Mutating a minibinder against a pyridoxamine 5'-phosphate oxidase family protein

The starting design is a helical minibinder of 78 residues, modelled against a pyridoxamine 5'-phosphate oxidase family protein from a Peptococcaceae bacterium.

Target sequence: MEKAQAIATAEEILQRVSTLVLATIGENGFPNARTMRKHAMNKSLETIYFTTETGSRKTKELTNNNKVCVHYYETGEKGHMCIFLEGEALVTRDKSVREKLWTETSLRRYPQGVDDPNYTVIIVKPQKLRLAMGKDSFEFSL

Starting design: GKVTKADFRELFKEIDALEKLAKEKFGDNVDVFADFSKISDDPEVKALYDEIKAKVAQIIADAKAGKLDPADLDFLKN

The binder's third helix lays I52, V56, I59 and I60 along a target helix bearing E104 and L107. Binder I60, A63, K64 and L73 meet the following target loop, from P111 to D115. Binder F12 and F33 add aromatic packing around the target helix, while binder D31 and D35 reach a second target loop at A40 and K43.

All structures and changes in binding described here are predictions, not measurements. Each variant mutates the template, meaning the best binder so far, and is compared with it.

1. What does F33Y do to a loop residue that rests on target T103, E104 and T105? Result: It is predicted to weaken binding greatly. The variant has no reliable placement on the target, so contacts cannot explain the cost of the added hydroxyl.

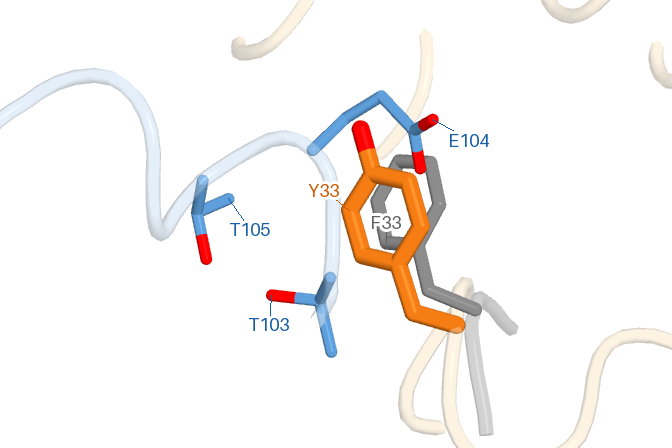
F33Y beside target T103, E104 and T105, with the old side chain gray, the new one orange and target residues blue. Throughout, dashed lines are the polar contacts of just the one model drawn; some don't hold up in repeat predictions, and the text doesn't count them.

2. In the binder's first helix, F12 lies against target R108. How does F12H fare? Result: It is computed to be strongly unfavorable. No dependable complex emerges, though a smaller, more polar ring may cover the arginine less well.

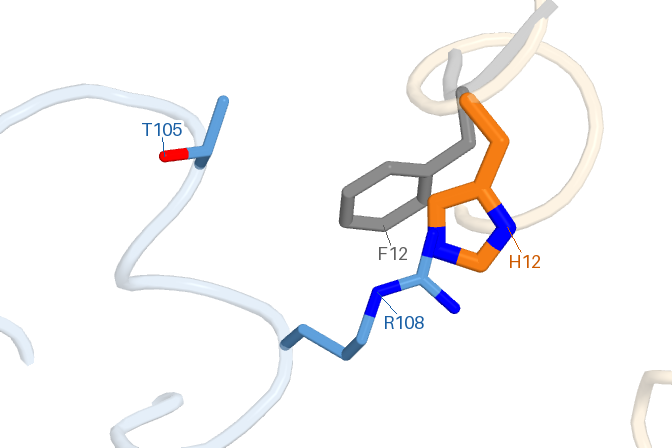
F12H overlaid on the template's pose, with target T105 and R108.

3. Binder A63 sits against target P111 and Q112. What follows from A63L? Result: The variant underperforms in silico, and the starting design remains the template. Its position is uncertain, but leucine may be too long for a site so near the target loop.

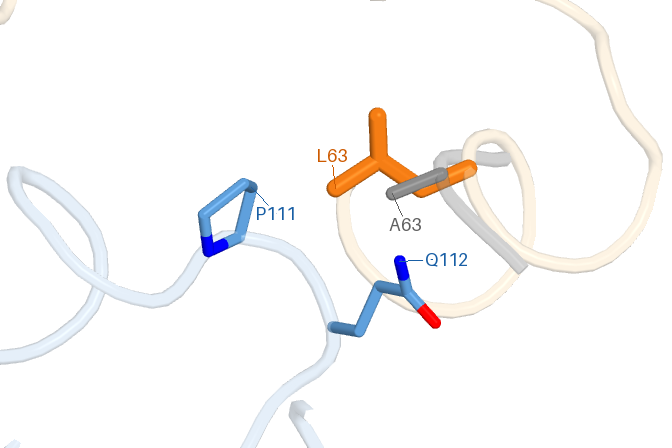
A63L overlaid on the template's pose, with target P111 and Q112.

4. In the first helix, binder I15 only grazes target E104 and T105. What is the effect of I15M? Result: It is predicted to strengthen binding, and this variant becomes the template. Methionine settles against both residues, probably because its flexible, unbranched chain reaches farther than isoleucine.

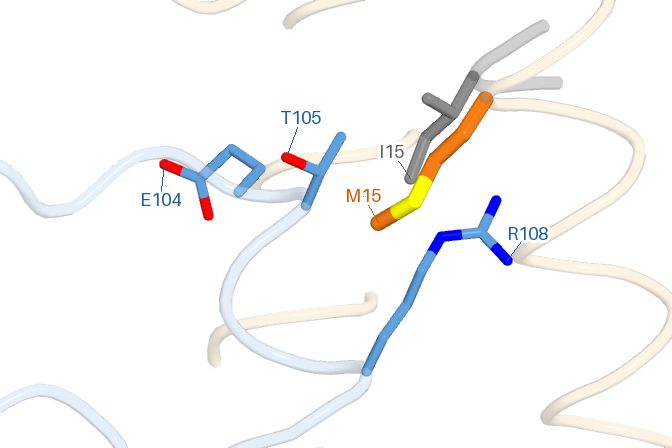
I15M with target E104, T105 and R108.

5. In the fourth helix, binder L76 leans on target P111. How does L76K compare? Result: It is computed to be unfavorable. Lysine finds no lasting partner, and binder K64 loses its salt bridge to target D115. Binder F8 now meets target P111 and binder Y49 hydrogen-bonds to target E104, but these gains apparently do not replace leucine's nonpolar cover of the proline.

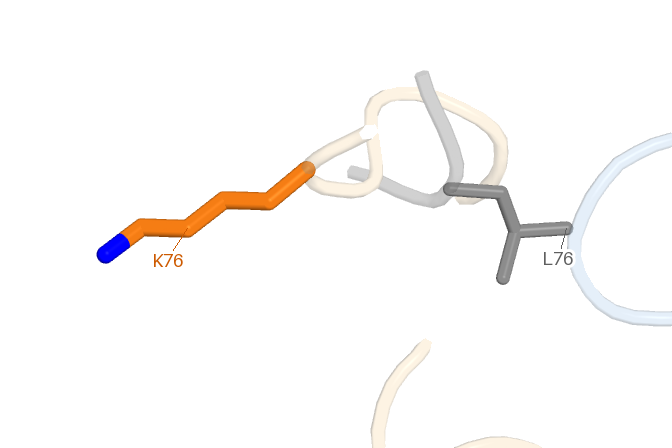
L76K with the template overlaid on the variant's pose and no target residue near enough to draw.

6. Binder E19 skims target T105, binder F33 contacts target E104 and T105, and binder L76 meets target P111. What do E19R, F33L and L76F do together? Result: They underperform in silico by a wide margin. The arginine still only skims T105, the leucine keeps T105 but loses E104, and the new phenylalanine lies on target R108 instead of P111. Lost packing is a plausible cause, though no single mutation can be blamed.

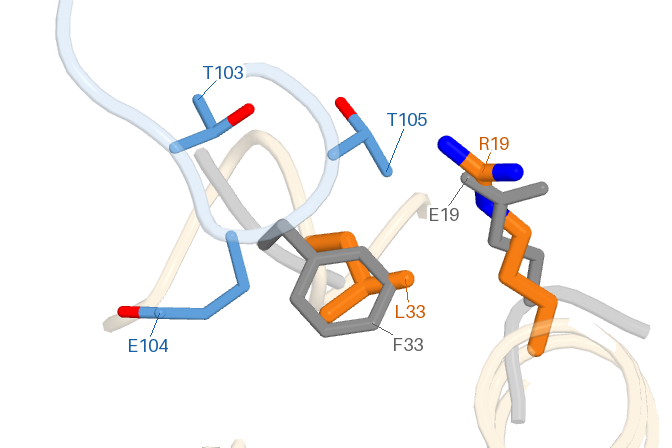
F33L and E19R with target T103, E104 and T105.

7. Binder M15 rests on target E104 and T105, while binder E19 and N29 lightly brush target T105 and Q15, respectively. What comes of M15F, E19Y and N29K? Result: The set is predicted to weaken binding sharply. Without a trustworthy bound structure, the cause stays open.

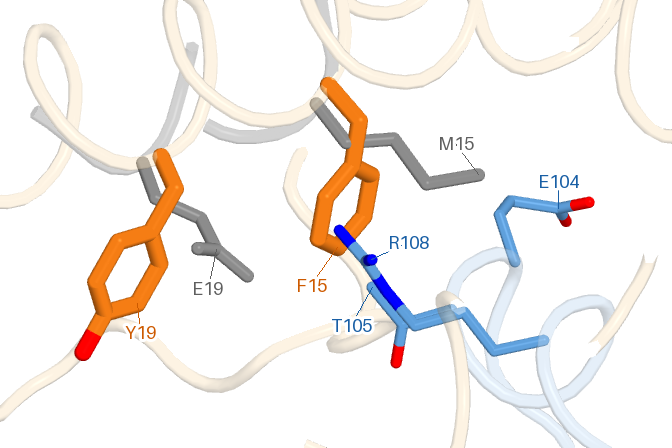
M15F and E19Y overlaid on the template's pose, with target E104, T105 and R108.

8. Binder D16 forms a salt bridge with target R108, binder D31 contacts target A40, and binder I52 now just grazes target E104. How do D16E, D31N and I52F fare? Result: They are computed to be highly unfavorable. The binder cannot be placed reliably, and the effects of a longer acid, a lost charge and a bulky ring cannot be separated.

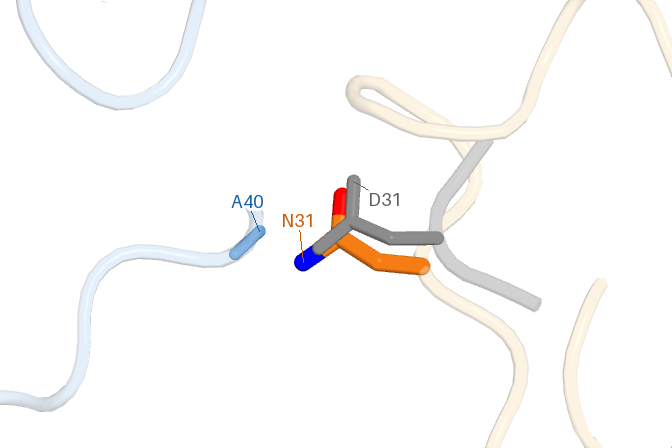
D31N with target A40.

9. Binder M15 and F33 both cover target E104 and T105, and binder V56 meets target E104 and L107. What happens with M15F, F33L and V56I? Result: The variant underperforms severely in silico. Its contacts are uncertain, but reshaping three side chains around target E104 may spoil a close fit even though all stay hydrophobic.

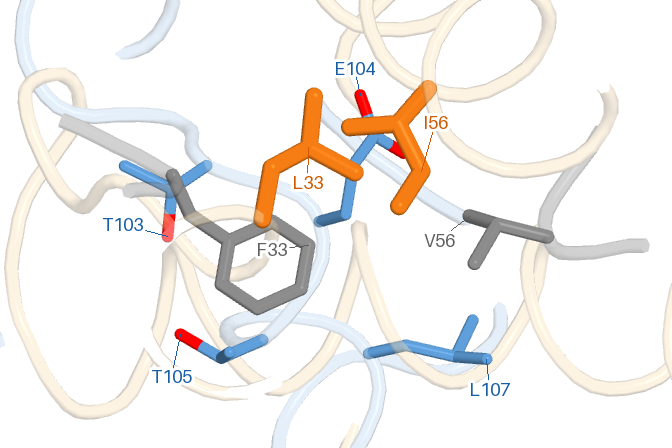
F33L and V56I overlaid on the template's pose, with target T103, E104, T105 and L107.

10. In the third helix, binder I60 nestles among target L107, Q112 and G113. What does I60F change? Result: It is predicted to weaken binding greatly. The ring keeps L107 and G113 and trades Q112 for target W102. Binder I59 loses target L107, and binder K64 loses its salt bridge. Although binder F12 gains target L107 and binder E19 pairs with target R108, the extra bulk seems to unseat the third helix.

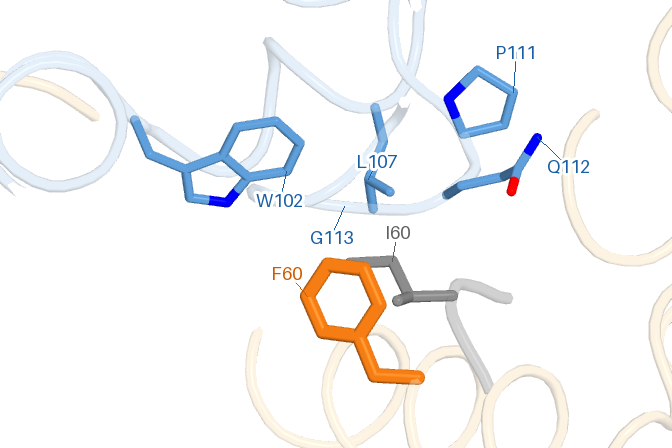
I60F with target W102, L107, P111, Q112 and G113.

11. Binder F12 meets target R108, binder I60 spans target L107, Q112 and G113, and binder L73 touches target P111. How do F12Y, I60V and L73A compare? Result: The combination is computed to be unfavorable. Tyrosine and alanine keep their partners and binder N29 gains target R16, but valine holds only G113. Its shorter reach may contribute, though it is not tested alone.

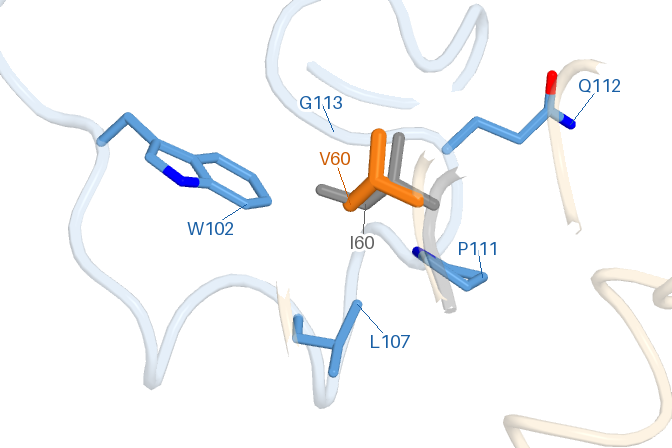
I60V with target W102, L107, P111, Q112 and G113.

12. Binder F8 and K53 make glancing contact with target L107 and E104, respectively. What if F8L and K53L accompany I60V, at the site spanning target L107, Q112 and G113? Result: The variant underperforms heavily in silico, so the template still carries only I15M. Binder L53 and Y49 engage target E104, but binder L8 has no stable contact and the valine again misses target L107. Uncovering that leucine may outweigh the gains.

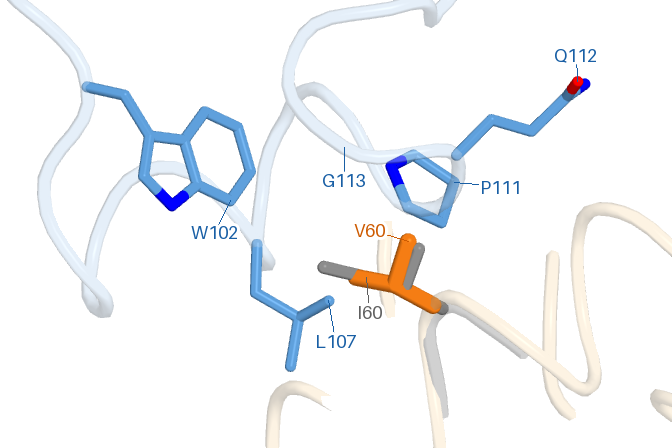
I60V in this variant, with target W102, L107, P111, Q112 and G113.

13. In the template, binder D16 pairs with target R108, binder A63 touches target Q112, and binder D74 has no regular target partner. What do D16E, A63S and D74A bring? Result: They are predicted to strengthen binding, and all three enter the template. Serine lies against target P111 and Q112 and hydrogen-bonds to the proline's backbone, while neither the glutamate nor the new alanine holds a steady contact. That bond is a possible explanation, but the gain belongs to the set.

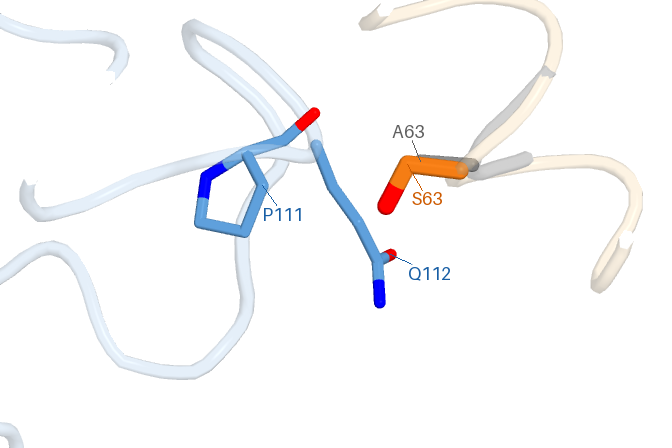
A63S with target P111 and Q112.

14. What does S63V do to the site that now touches target P111 and Q112 and makes this hydrogen bond? Result: It is computed to be favorable and is carried forward. Valine gives up the bond and Q112 but stays against P111. Binder F8 gains target L107 and binder I60 gains target W102, while binder K64 loses its packing against target D115. A compact nonpolar group seems to suit the proline better than a hydroxyl does.

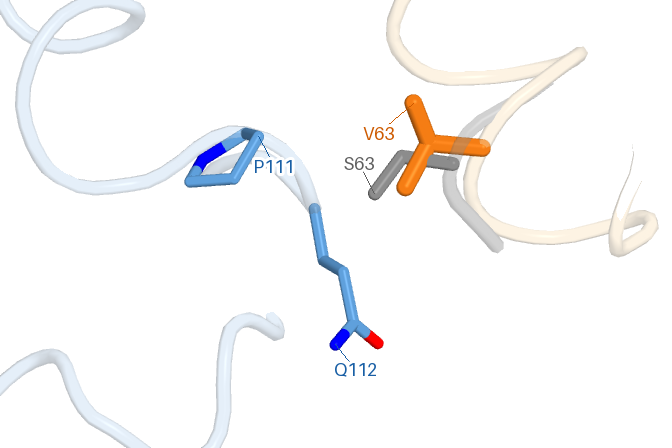
S63V with target P111 and Q112.

15. Binder K64 lies along target Q112 and keeps its salt bridge to target D115. How does K64N fare? Result: It performs about the same in silico, and the template keeps lysine. Asparagine stays against Q112 and hydrogen-bonds to its backbone, which may offset the missing charge pair.

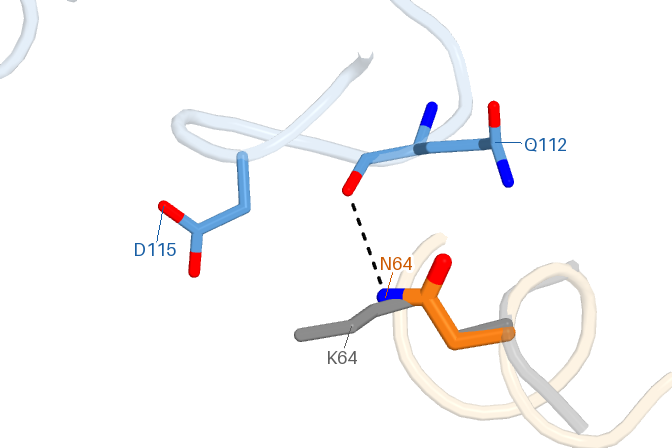
K64N with target Q112 and D115.

16. In the current template, binder E16 forms a salt bridge with target R108, binder E19 brushes target T105, and binder K64 engages target Q112 and D115. What follows from E16D, E19L and K64M? Result: They are predicted to weaken binding drastically. No reliable complex shows why, although replacing two charged residues with nonpolar ones may matter.

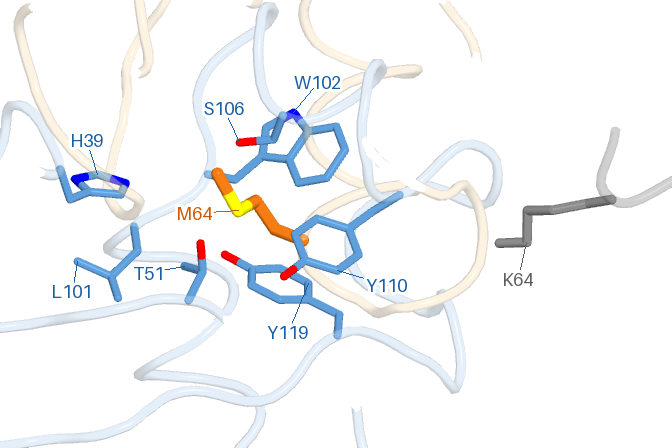
K64M overlaid on the template's pose, with target residues including W102, S106 and Y110.

17. Binder V63 sits on target P111. What is the effect of V63L? Result: It is computed to be strongly unfavorable. Leucine contacts target Q112 instead. The first helix gains contacts with target L107 and R108, but binder D35, K53 and I60 lose target K43, E104 and L107, respectively. The longer side chain probably shifts the binder, which would also fit the A63L outcome.

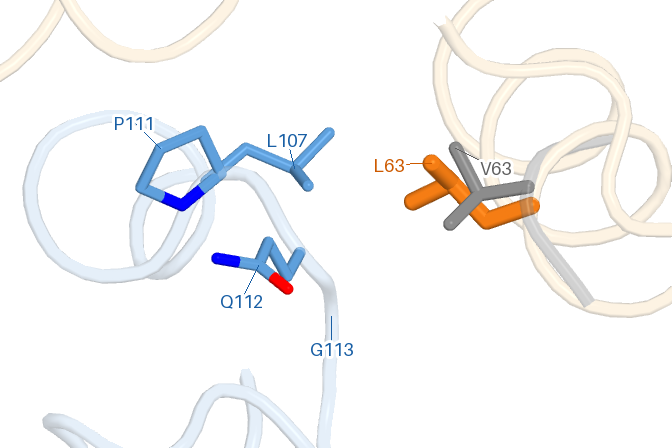
V63L with the template overlaid on the variant's pose, showing target L107, P111, Q112 and G113.

18. Binder F33 covers target E104 and T105. How does F33Y behave in this template? Result: It underperforms in silico and is not kept. Tyrosine adds target T103, and binder A34 and I52 gain target M41 and E104, respectively. However, binder M15 loses target T105 and binder K53 loses target E104. Accommodating the hydroxyl may disturb neighboring packing.

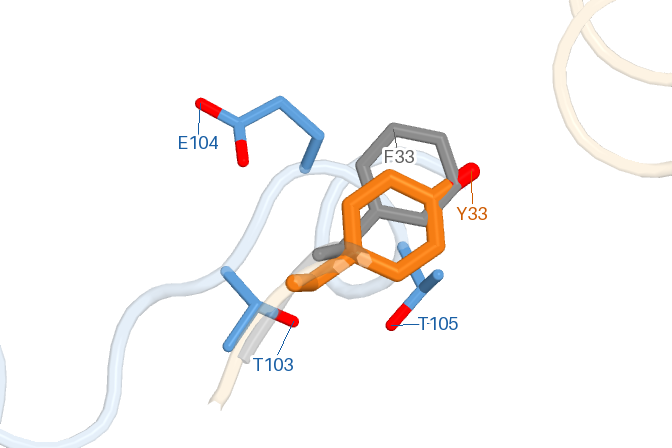
F33Y in the later template, with target T103, E104 and T105.

The best design is variant 14, which differs from the start by I15M, D16E, A63V and D74A. It far outperforms the starting design in silico, and its interface is predicted with confidence.

Final design: GKVTKADFRELFKEMEALEKLAKEKFGDNVDVFADFSKISDDPEVKALYDEIKAKVAQIIADVKAGKLDPADLAFLKN

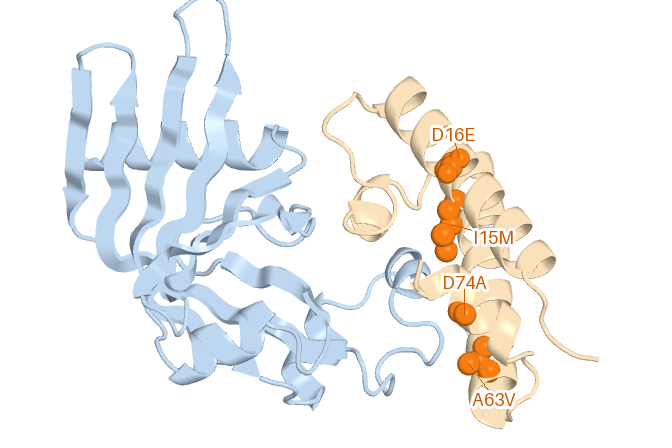
The final complex, with the target pale blue, the binder pale orange and side chains that differ from the start as orange spheres.

For this target, the predictions favor closely sized hydrophobic side chains over the helix and loop from E104 to G113. Target E104 and T105 suit a flexible methionine at binder position 15 and phenylalanine at 33. Target L107 is covered by binder F8, V56, I59 and I60, with isoleucine the preferred size at 60. Target P111 suits a compact valine at binder position 63, supported by leucines at 73 and 76, and target R108 suits phenylalanine at binder position 12.

Modelled salt bridges join binder E16, D35 and K64 to target R108, K43 and D115, respectively, although asparagine serves about equally at 64. The predictions disfavor leucine at 63, phenylalanine at 60, tyrosine at 33, histidine at 12 and lysine at 76. They favor extending a side chain that falls just short of the target, as at 15, while avoiding excess bulk or added polarity where nonpolar packing already fits.